Antibody Fv variants against an RNA-binding S4 domain-containing protein

The starting design is an antibody Fv that sits across the helices and loops of an RNA-binding S4 domain-containing protein from the Terrabacteria group, with its heavy chain making most of the contact.

Target: METKPYITLQQALKKYNLVSTGGEAKFVIQNGEVKVDGILETRRGRKLYGGETITYAAQKVVVKDVD

Starting design: VH: QITLKESGPTLVKPTQTLTLTCTFSGFSLSEELIDVSWIRQPPGKALEWLASITEDDYKFNNPSLKSRLTVTKDTSKNQVVLTMTNMDPVDTATYYCAREINTEEYDSAIDIWGQGTLVTVSS VL: DIQMTQSPSSLSTSVGDRVTITCRASQDSGNPVAWYQQKPGKAPKLLIYATSSLLSGVASRFSGSGSGTDFTFTISSLQPEDVATYFCQQYSANILTFGQGTKLEIK

A model of the two together, with the target as the first chain:
Amino acid sequence: METKPYITLQQALKKYNLVSTGGEAKFVIQNGEVKVDGILETRRGRKLYGGETITYAAQKVVVKDVD
Amino acid sequence: QITLKESGPTLVKPTQTLTLTCTFSGFSLSEELIDVSWIRQPPGKALEWLASITEDDYKFNNPSLKSRLTVTKDTSKNQVVLTMTNMDPVDTATYYCAREINTEEYDSAIDIWGQGTLVTVSS
Amino acid sequence: DIQMTQSPSSLSTSVGDRVTITCRASQDSGNPVAWYQQKPGKAPKLLIYATSSLLSGVASRFSGSGSGTDFTFTISSLQPEDVATYFCQQYSANILTFGQGTKLEIK
């Protein structure tokens, strides 16, 4: 169909063990601590399709296996 | 049709504990990126956020009221419960429960509000 | 702590007039603003989210704009049913903050 697989920024932070819970993700994202592809992102529902780089707490993680 | 409805006592005495229940229909509390928030409005005054709870039971409390507030949920009953201790006449307000959506498009907007319930704190 | 200050506190104007309400955040959080309409005895109703996005089903005479600390809500041509109190709201540092409200009346 026309829908493309994605995960949200909140889901990605949990998946890569950068946070433990969705609420923790909300805290760090909305507090301005997370970047996507080098740009500040404050939307925990931001859609990620694979290949994006998440930066948080001096760590960088590339989003993979979105299917 | 998405609805939220607050229920609980409309009159409490100073020092008593207030317990309010929010009952939902038309959506699930297990959906990600949906929070339930409690917000109050004293008569003629601004809205004041009290607390929020996420789908995975993470809780946020207004720091000025943190020691007085407890929020819990019962997903099987589609309910969220607010408990507020040591009520005072200044806590007289209309209490709302509300749905917060955090999708890419809405970006933490409160899209659906309950009708509100007036709670009067008086001797 | 972040404060949202609305201006003016009240406004009385005529049907057909352009209405402008401003909301100023005490700090630039980088976060967008939402705008709500509240009629007497009723719960607030979301009109605008993400600073400038109009919620589906909301009349096109309503609009929002702004960035940084300064945000604006506009009614292009005031209608009788627009009599209400209007609130801005922002998320910052895990706190949901509302402006004090602007009461809009018709002369």

Binder residues carry H: or L: for the heavy or light chain and are numbered sequentially along each; target residues have no prefix. Structures and outcomes alike are computed rather than measured, with each replacement judged by how a predictive model rates the interface.

Acidic side chains meet the target's positive charges: H:D35 pairs with K26 and R44, H:E100 with K26, and H:E32 with K14. CDR-H2 lies against the helix running from G22 through F27, while CDR-H3 follows the loop from R43 to K47. The light chain reaches K26, F27, Q30 and T42. Each variant is made from, and compared with, the working design, meaning the best design so far.

1. H:N102->D scores below the starting design, which remains the working design. The CDR-H3 asparagine rests against R44, whereas the aspartate variant cannot be placed reliably on the target. An acid beside an arginine looks attractive, but the neutral amide appears to suit this spot better.

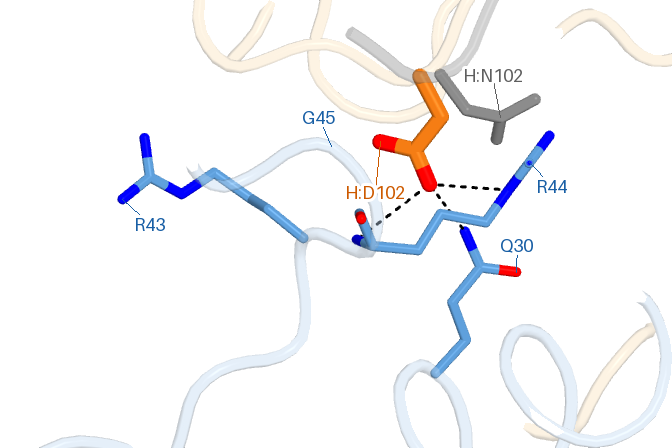
H:N102->D, with the old side chain in gray, the new one in orange, and target residues Q30, R43, R44 and G45 in blue. Only one of the repeated predictions is pictured each time, with dashes for its possible hydrogen bonds; the discussion ignores those that don't recur across predictions.

2. H:N102->D / L:Y91->T scores far below the working design. Besides altering the residue against R44, it removes a CDR-L3 ring that lies on K26 and Q30, and no dependable pose emerges. The drop exceeds that of H:N102->D alone, suggesting that threonine adds a cost in this background.

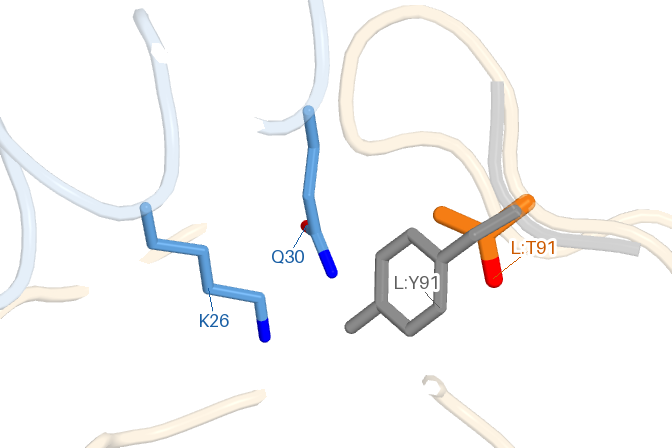
L:Y91->T near K26 and Q30, with the variant laid onto the earlier design's pose.

3. With H:L33->R / L:N31->M, the Fv scores below the working design. The CDR-H1 leucine nestles against Q10, R44 and G45, and the CDR-L1 asparagine hydrogen-bonds to T42; where their replacements sit is uncertain. Arginine may be repelled by R44, and methionine lacks the amide that makes the bond, so either could be responsible.

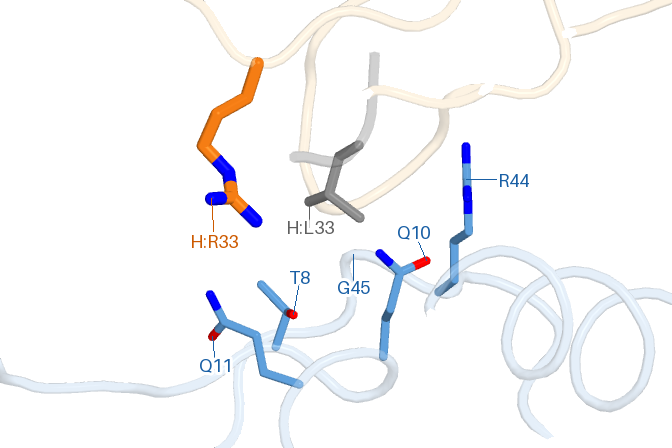
H:L33->R superimposed on the earlier pose, among T8, Q10, Q11, R44 and G45.

4. H:D56->N scores below the working design. This CDR-H2 aspartate touches G22 and hydrogen-bonds to its backbone, while the asparagine variant has no reliable placement. G22 lies at the start of a helix, where exposed backbone NH groups commonly favor a negative charge, which may be why a neutral residue of similar shape falls short.

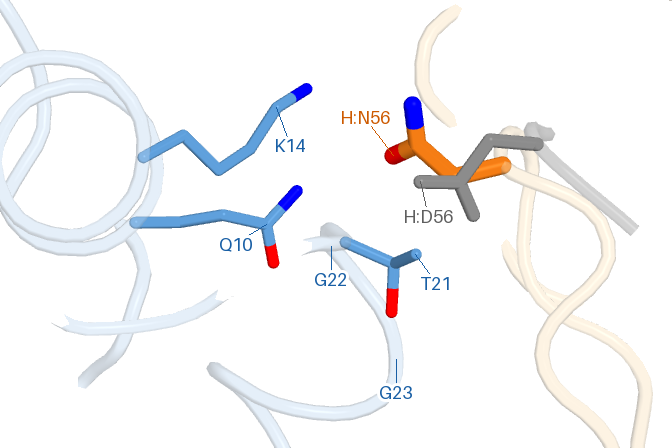
H:D56->N overlaid on the earlier pose, with Q10, K14, T21, G22 and G23.

5. H:E32->D scores about level with the working design and is not carried forward. The shorter CDR-H1 acid keeps its hydrogen bond and packing with Q11, loses the salt bridge to K14 and gains a hydrogen bond to Q10. The exchange seems roughly even.

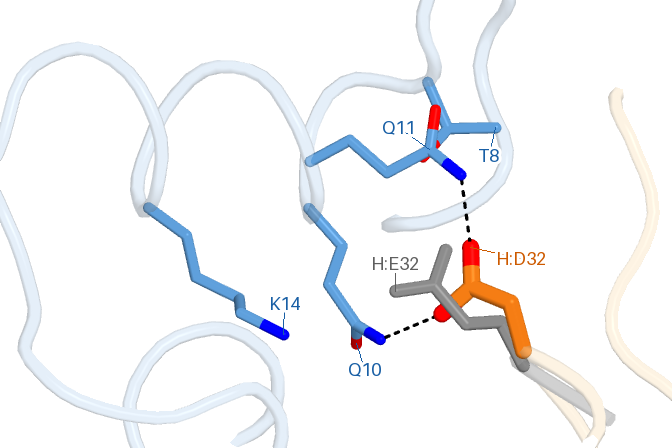
H:E32->D beside T8, Q10, Q11 and K14.

6. H:D56->T scores far below the working design. Aspartate's bond to the G22 backbone gives way to a complex that cannot be modelled with confidence. Threonine is uncharged, like asparagine, but also has less reach and branches close to the backbone, which could explain the steeper fall.

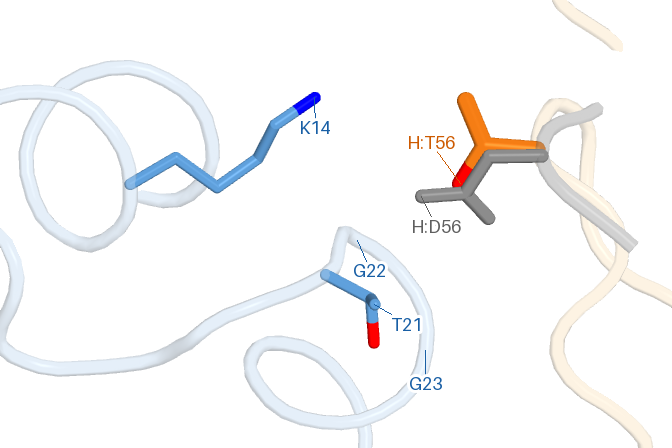
H:D56->T set onto the earlier pose, near K14, T21, G22 and G23.

7. H:L33->F / L:N94->G scores above the working design and takes its place. Phenylalanine leans on Q11 instead of leucine's Q10, R44 and G45. In CDR-L3, glycine gives up asparagine's contact with F27 and hydrogen-bonds to Q30 through its backbone, perhaps because the loop can bend more freely. Elsewhere, H:E104 gains a salt bridge to K47, H:D107 meets R44, and L:N31 bonds to the Q30 backbone. This variant cannot separate the effects of the two replacements.

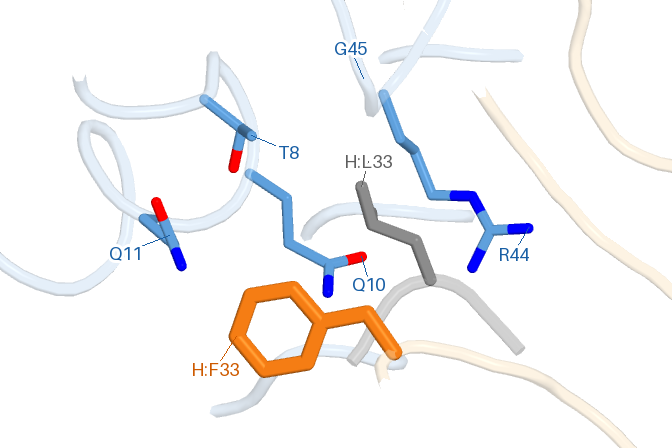
H:L33->F with T8, Q10, Q11, R44 and G45.

8. L:Y91->T, now on its own, scores above the working design and is kept. Tyrosine lies on Q30 and bonds to the T42 backbone, whereas threonine only grazes K26 and Q30. The heavy chain's contacts shift: H:E32 bonds to Q10, H:T54 meets G23 and H:D56 meets T21, while H:E104 loses its bond to R43 and salt bridge to K47, and H:D107 its bond to Q30. Removing the ring may let the Fv settle toward the helix start. The contrast with variant 2 suggests that the benefit depends on the surrounding sequence.

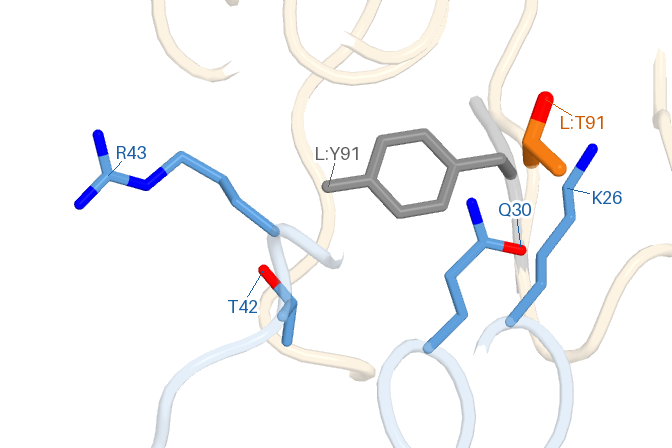
L:Y91->T alongside K26, Q30, T42 and R43.

9. L:G94->Q scores far below the working design. Glutamine rests on F27, as the original asparagine does, in place of glycine's backbone hydrogen bond to Q30. A close backbone approach appears to be worth more here than a side chain against the aromatic ring.

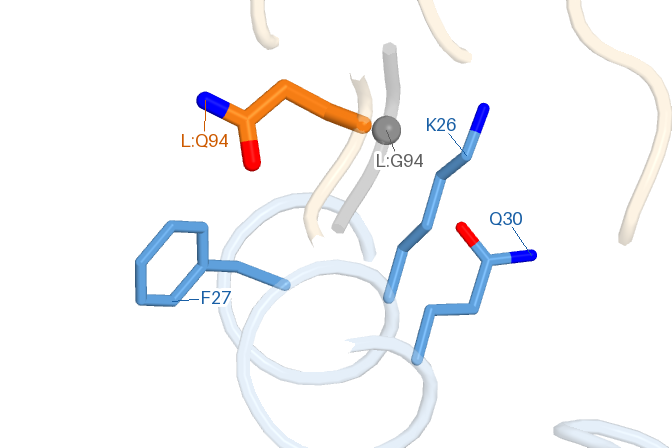
L:G94->Q next to K26, F27 and Q30.

10. The H:D56->E variant scores far below the working design. Aspartate here touches T21 and bonds to the backbones of G22 and G23; with glutamate, the pose becomes uncertain. Charge alone is evidently insufficient. Taken with asparagine and threonine, this points to a need for a carboxylate at aspartate's reach.

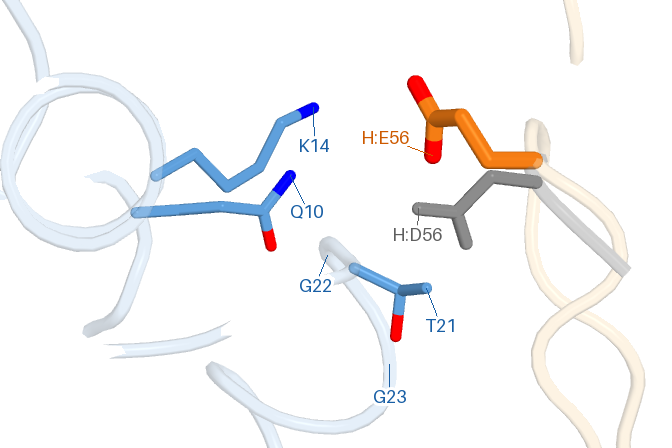
H:D56->E laid onto the earlier pose, with Q10, K14, T21, G22 and G23.

11. H:S108->T / L:T91->S scores below the working design. In CDR-H3, threonine keeps serine's hydrogen bond to Q30. In CDR-L3, serine still brushes Q30 but loses a faint contact with K26. These small differences do not clearly explain the result or single out either replacement.

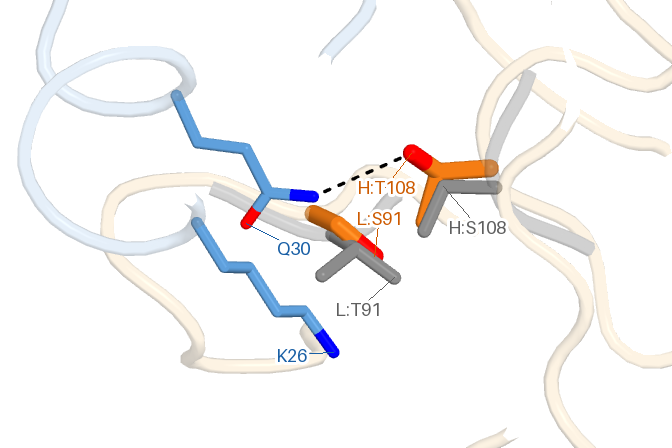
H:S108->T / L:T91->S around K26 and Q30.

12. H:T54->M scores above the working design and is carried forward. Threonine in this CDR-H2 position reaches only G23, while methionine extends across G22, G23 and K26. Glycines leave the helix surface exposed, and a long, flexible, nonpolar side chain plausibly covers it well. H:F60 also gains contact with G23, H:N102 bonds to R44, and H:E104 recovers its backbone bond to R43. In exchange, H:D56 loses its contact with T21 and bond to G23, and H:Y58 leaves E24.

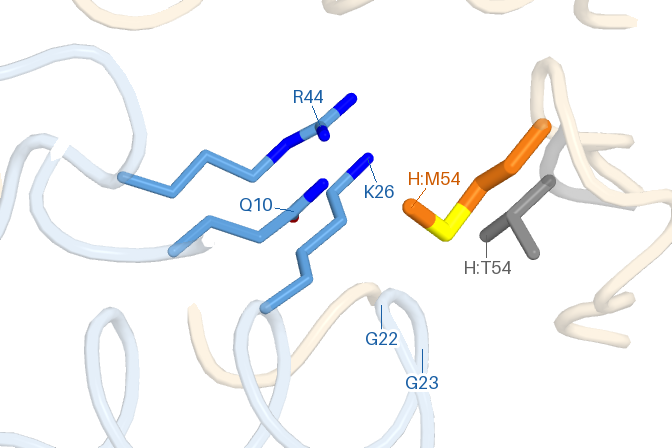
H:T54->M among Q10, G22, G23, K26 and R44.

13. H:F33->L / H:D107->G scores above the working design and succeeds it. The restored leucine keeps phenylalanine's contacts with R44 and G45 but not those with T8 and Q10. In CDR-H3, glycine hardly reaches R43, against which aspartate rests. H:N102 trades its hydrogen bond to R44 for a backbone-to-backbone bond with G45. Added flexibility may help the two loops pair, although neither replacement can be credited alone.

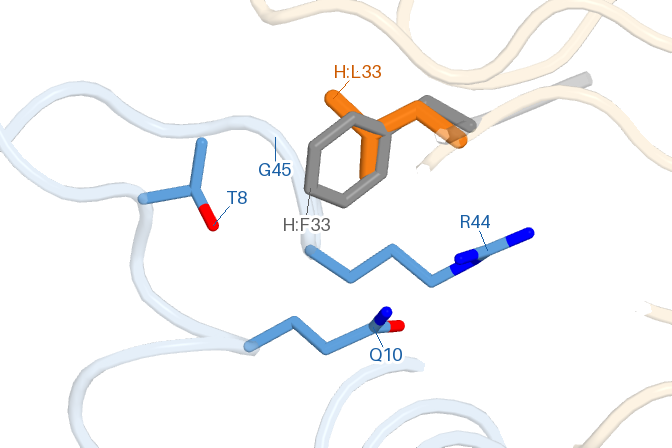
H:F33->L beside T8, Q10, R44 and G45.

14. H:E32->V / H:Y58->N scores about the same as the working design, which stays unchanged. Valine makes no lasting contact, giving up glutamate's interactions with Q10, Q11 and K14, while asparagine in CDR-H2 touches G23 as tyrosine does. The H:D56 bond to G22 and the H:E100 salt bridge to K26 also disappear. New hydrogen bonds from H:N102 to R44 and between the L:A93 and Q30 backbones may compensate, but the contacts do not fully explain the even result.

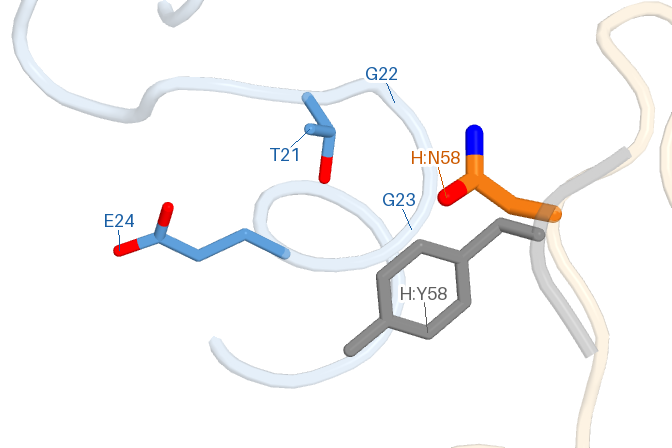
H:Y58->N near T21, G22, G23 and E24.

15. With H:S108->K, the Fv scores far below the working design. Serine only skims Q30, yet the lysine variant finds no trustworthy pose. There may be too little room for a long side chain, and a positive charge is probably unwelcome near K26 and R44.

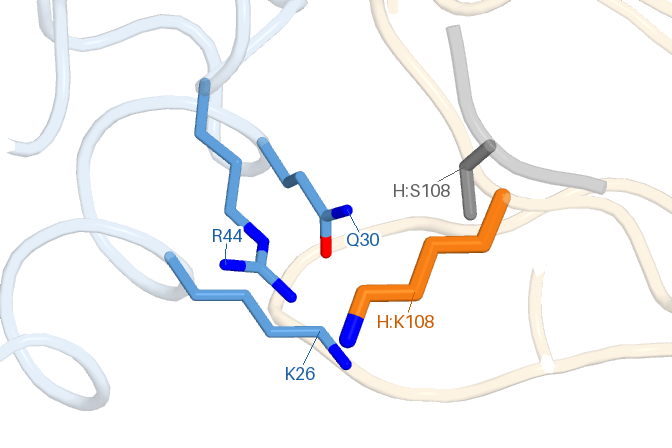
H:S108->K superimposed on the earlier pose, with K26, Q30 and R44.

16. H:L33->E / H:F60->Y scores below the working design. Glutamate finds no steady partner where leucine lies on R44 and G45. Tyrosine keeps the CDR-H2 ring against G23, K26 and F27 and adds hydrogen bonds to the G23 and F27 backbones. H:Y58 gains contact with T21 and H:E104 a salt bridge to R46, but H:E55 loses its bond to Q10 and H:N102 its bond to G45. Lost contact with the target loop may outweigh the gains, though the replacements are not tested separately.

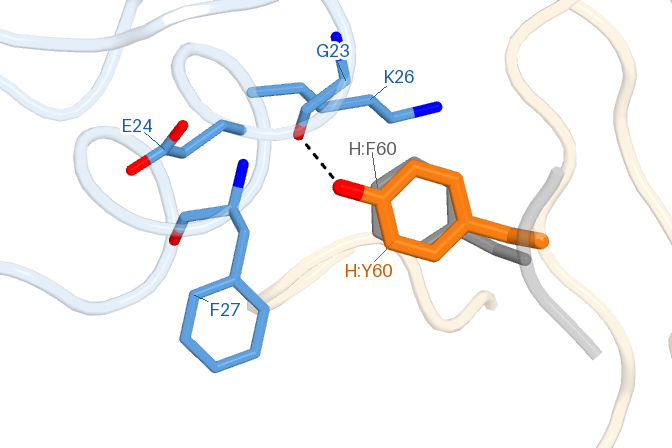
H:F60->Y with G23, E24, K26 and F27.

17. H:S108->T / L:G94->Y scores far below the working design. Threonine hydrogen-bonds to Q30, which serine only brushes, while tyrosine swaps glycine's backbone bond to Q30 for contact with F27. H:F60 loses F27, and L:S92 loses its bond to the Q30 backbone. New contacts of H:L33 with Q10, H:Y58 with T21 and H:N102 with Q30 do not make up the difference. The resemblance to variant 9 casts suspicion on the loss of glycine, but threonine may contribute.

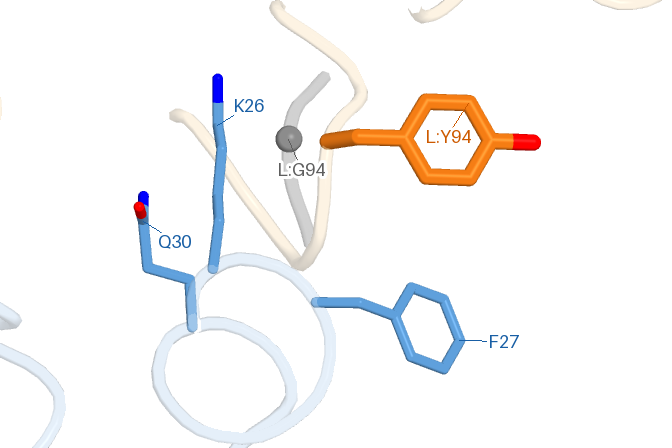
L:G94->Y beside K26, F27 and Q30.

The best design overall is variant 13, which scores far above the start and has a confidently predicted interface. It differs from the start by H:T54->M / H:D107->G / L:Y91->T / L:N94->G.

Final design: VH: QITLKESGPTLVKPTQTLTLTCTFSGFSLSEELIDVSWIRQPPGKALEWLASIMEDDYKFNNPSLKSRLTVTKDTSKNQVVLTMTNMDPVDTATYYCAREINTEEYGSAIDIWGQGTLVTVSS VL: DIQMTQSPSSLSTSVGDRVTITCRASQDSGNPVAWYQQKPGKAPKLLIYATSSLLSGVASRFSGSGSGTDFTFTISSLQPEDVATYFCQQTSAGILTFGQGTKLEIK

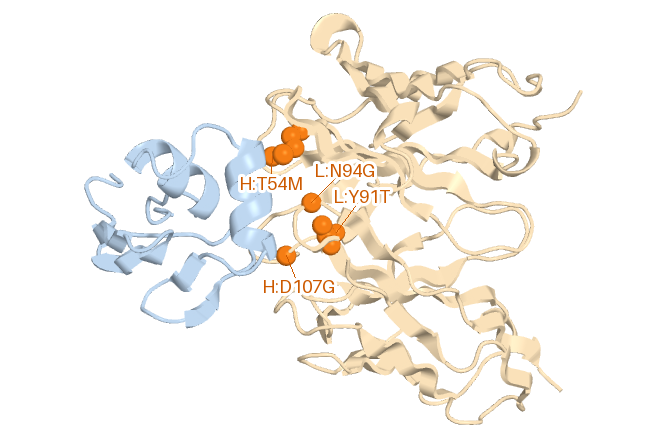
The whole final complex, with the target in pale blue, the binder in pale orange and the side chains that differ from the start as orange spheres.

The predictions favor a binder that fits closely along the helix beginning at G22 and meets the nearby basic residues with acids. At the helix start they favor aspartate at H:56, a long nonpolar methionine at H:54, and an aromatic ring at H:60 over G23, K26 and F27. H:D35 and H:E100 pair with K26, and H:D35 also with R44, although neither is varied. Along the loop from R43 to K47, the preferred combination is a hydrophobic leucine at H:33, a neutral asparagine at H:102 and glycine at H:107.

Around Q30, the predictions favor small residues: glycine at L:94 for its backbone hydrogen bond, serine at H:108, and threonine at L:91, whose benefit appears in a background that already has L:G94. H:32 and H:58 seem more tolerant of change. The replacements to avoid for predicted binding are asparagine, threonine or glutamate at H:56, a large side chain at L:94, lysine at H:108 and aspartate at H:102. Even on this basic surface, an acid appears to help only where its position and reach fit.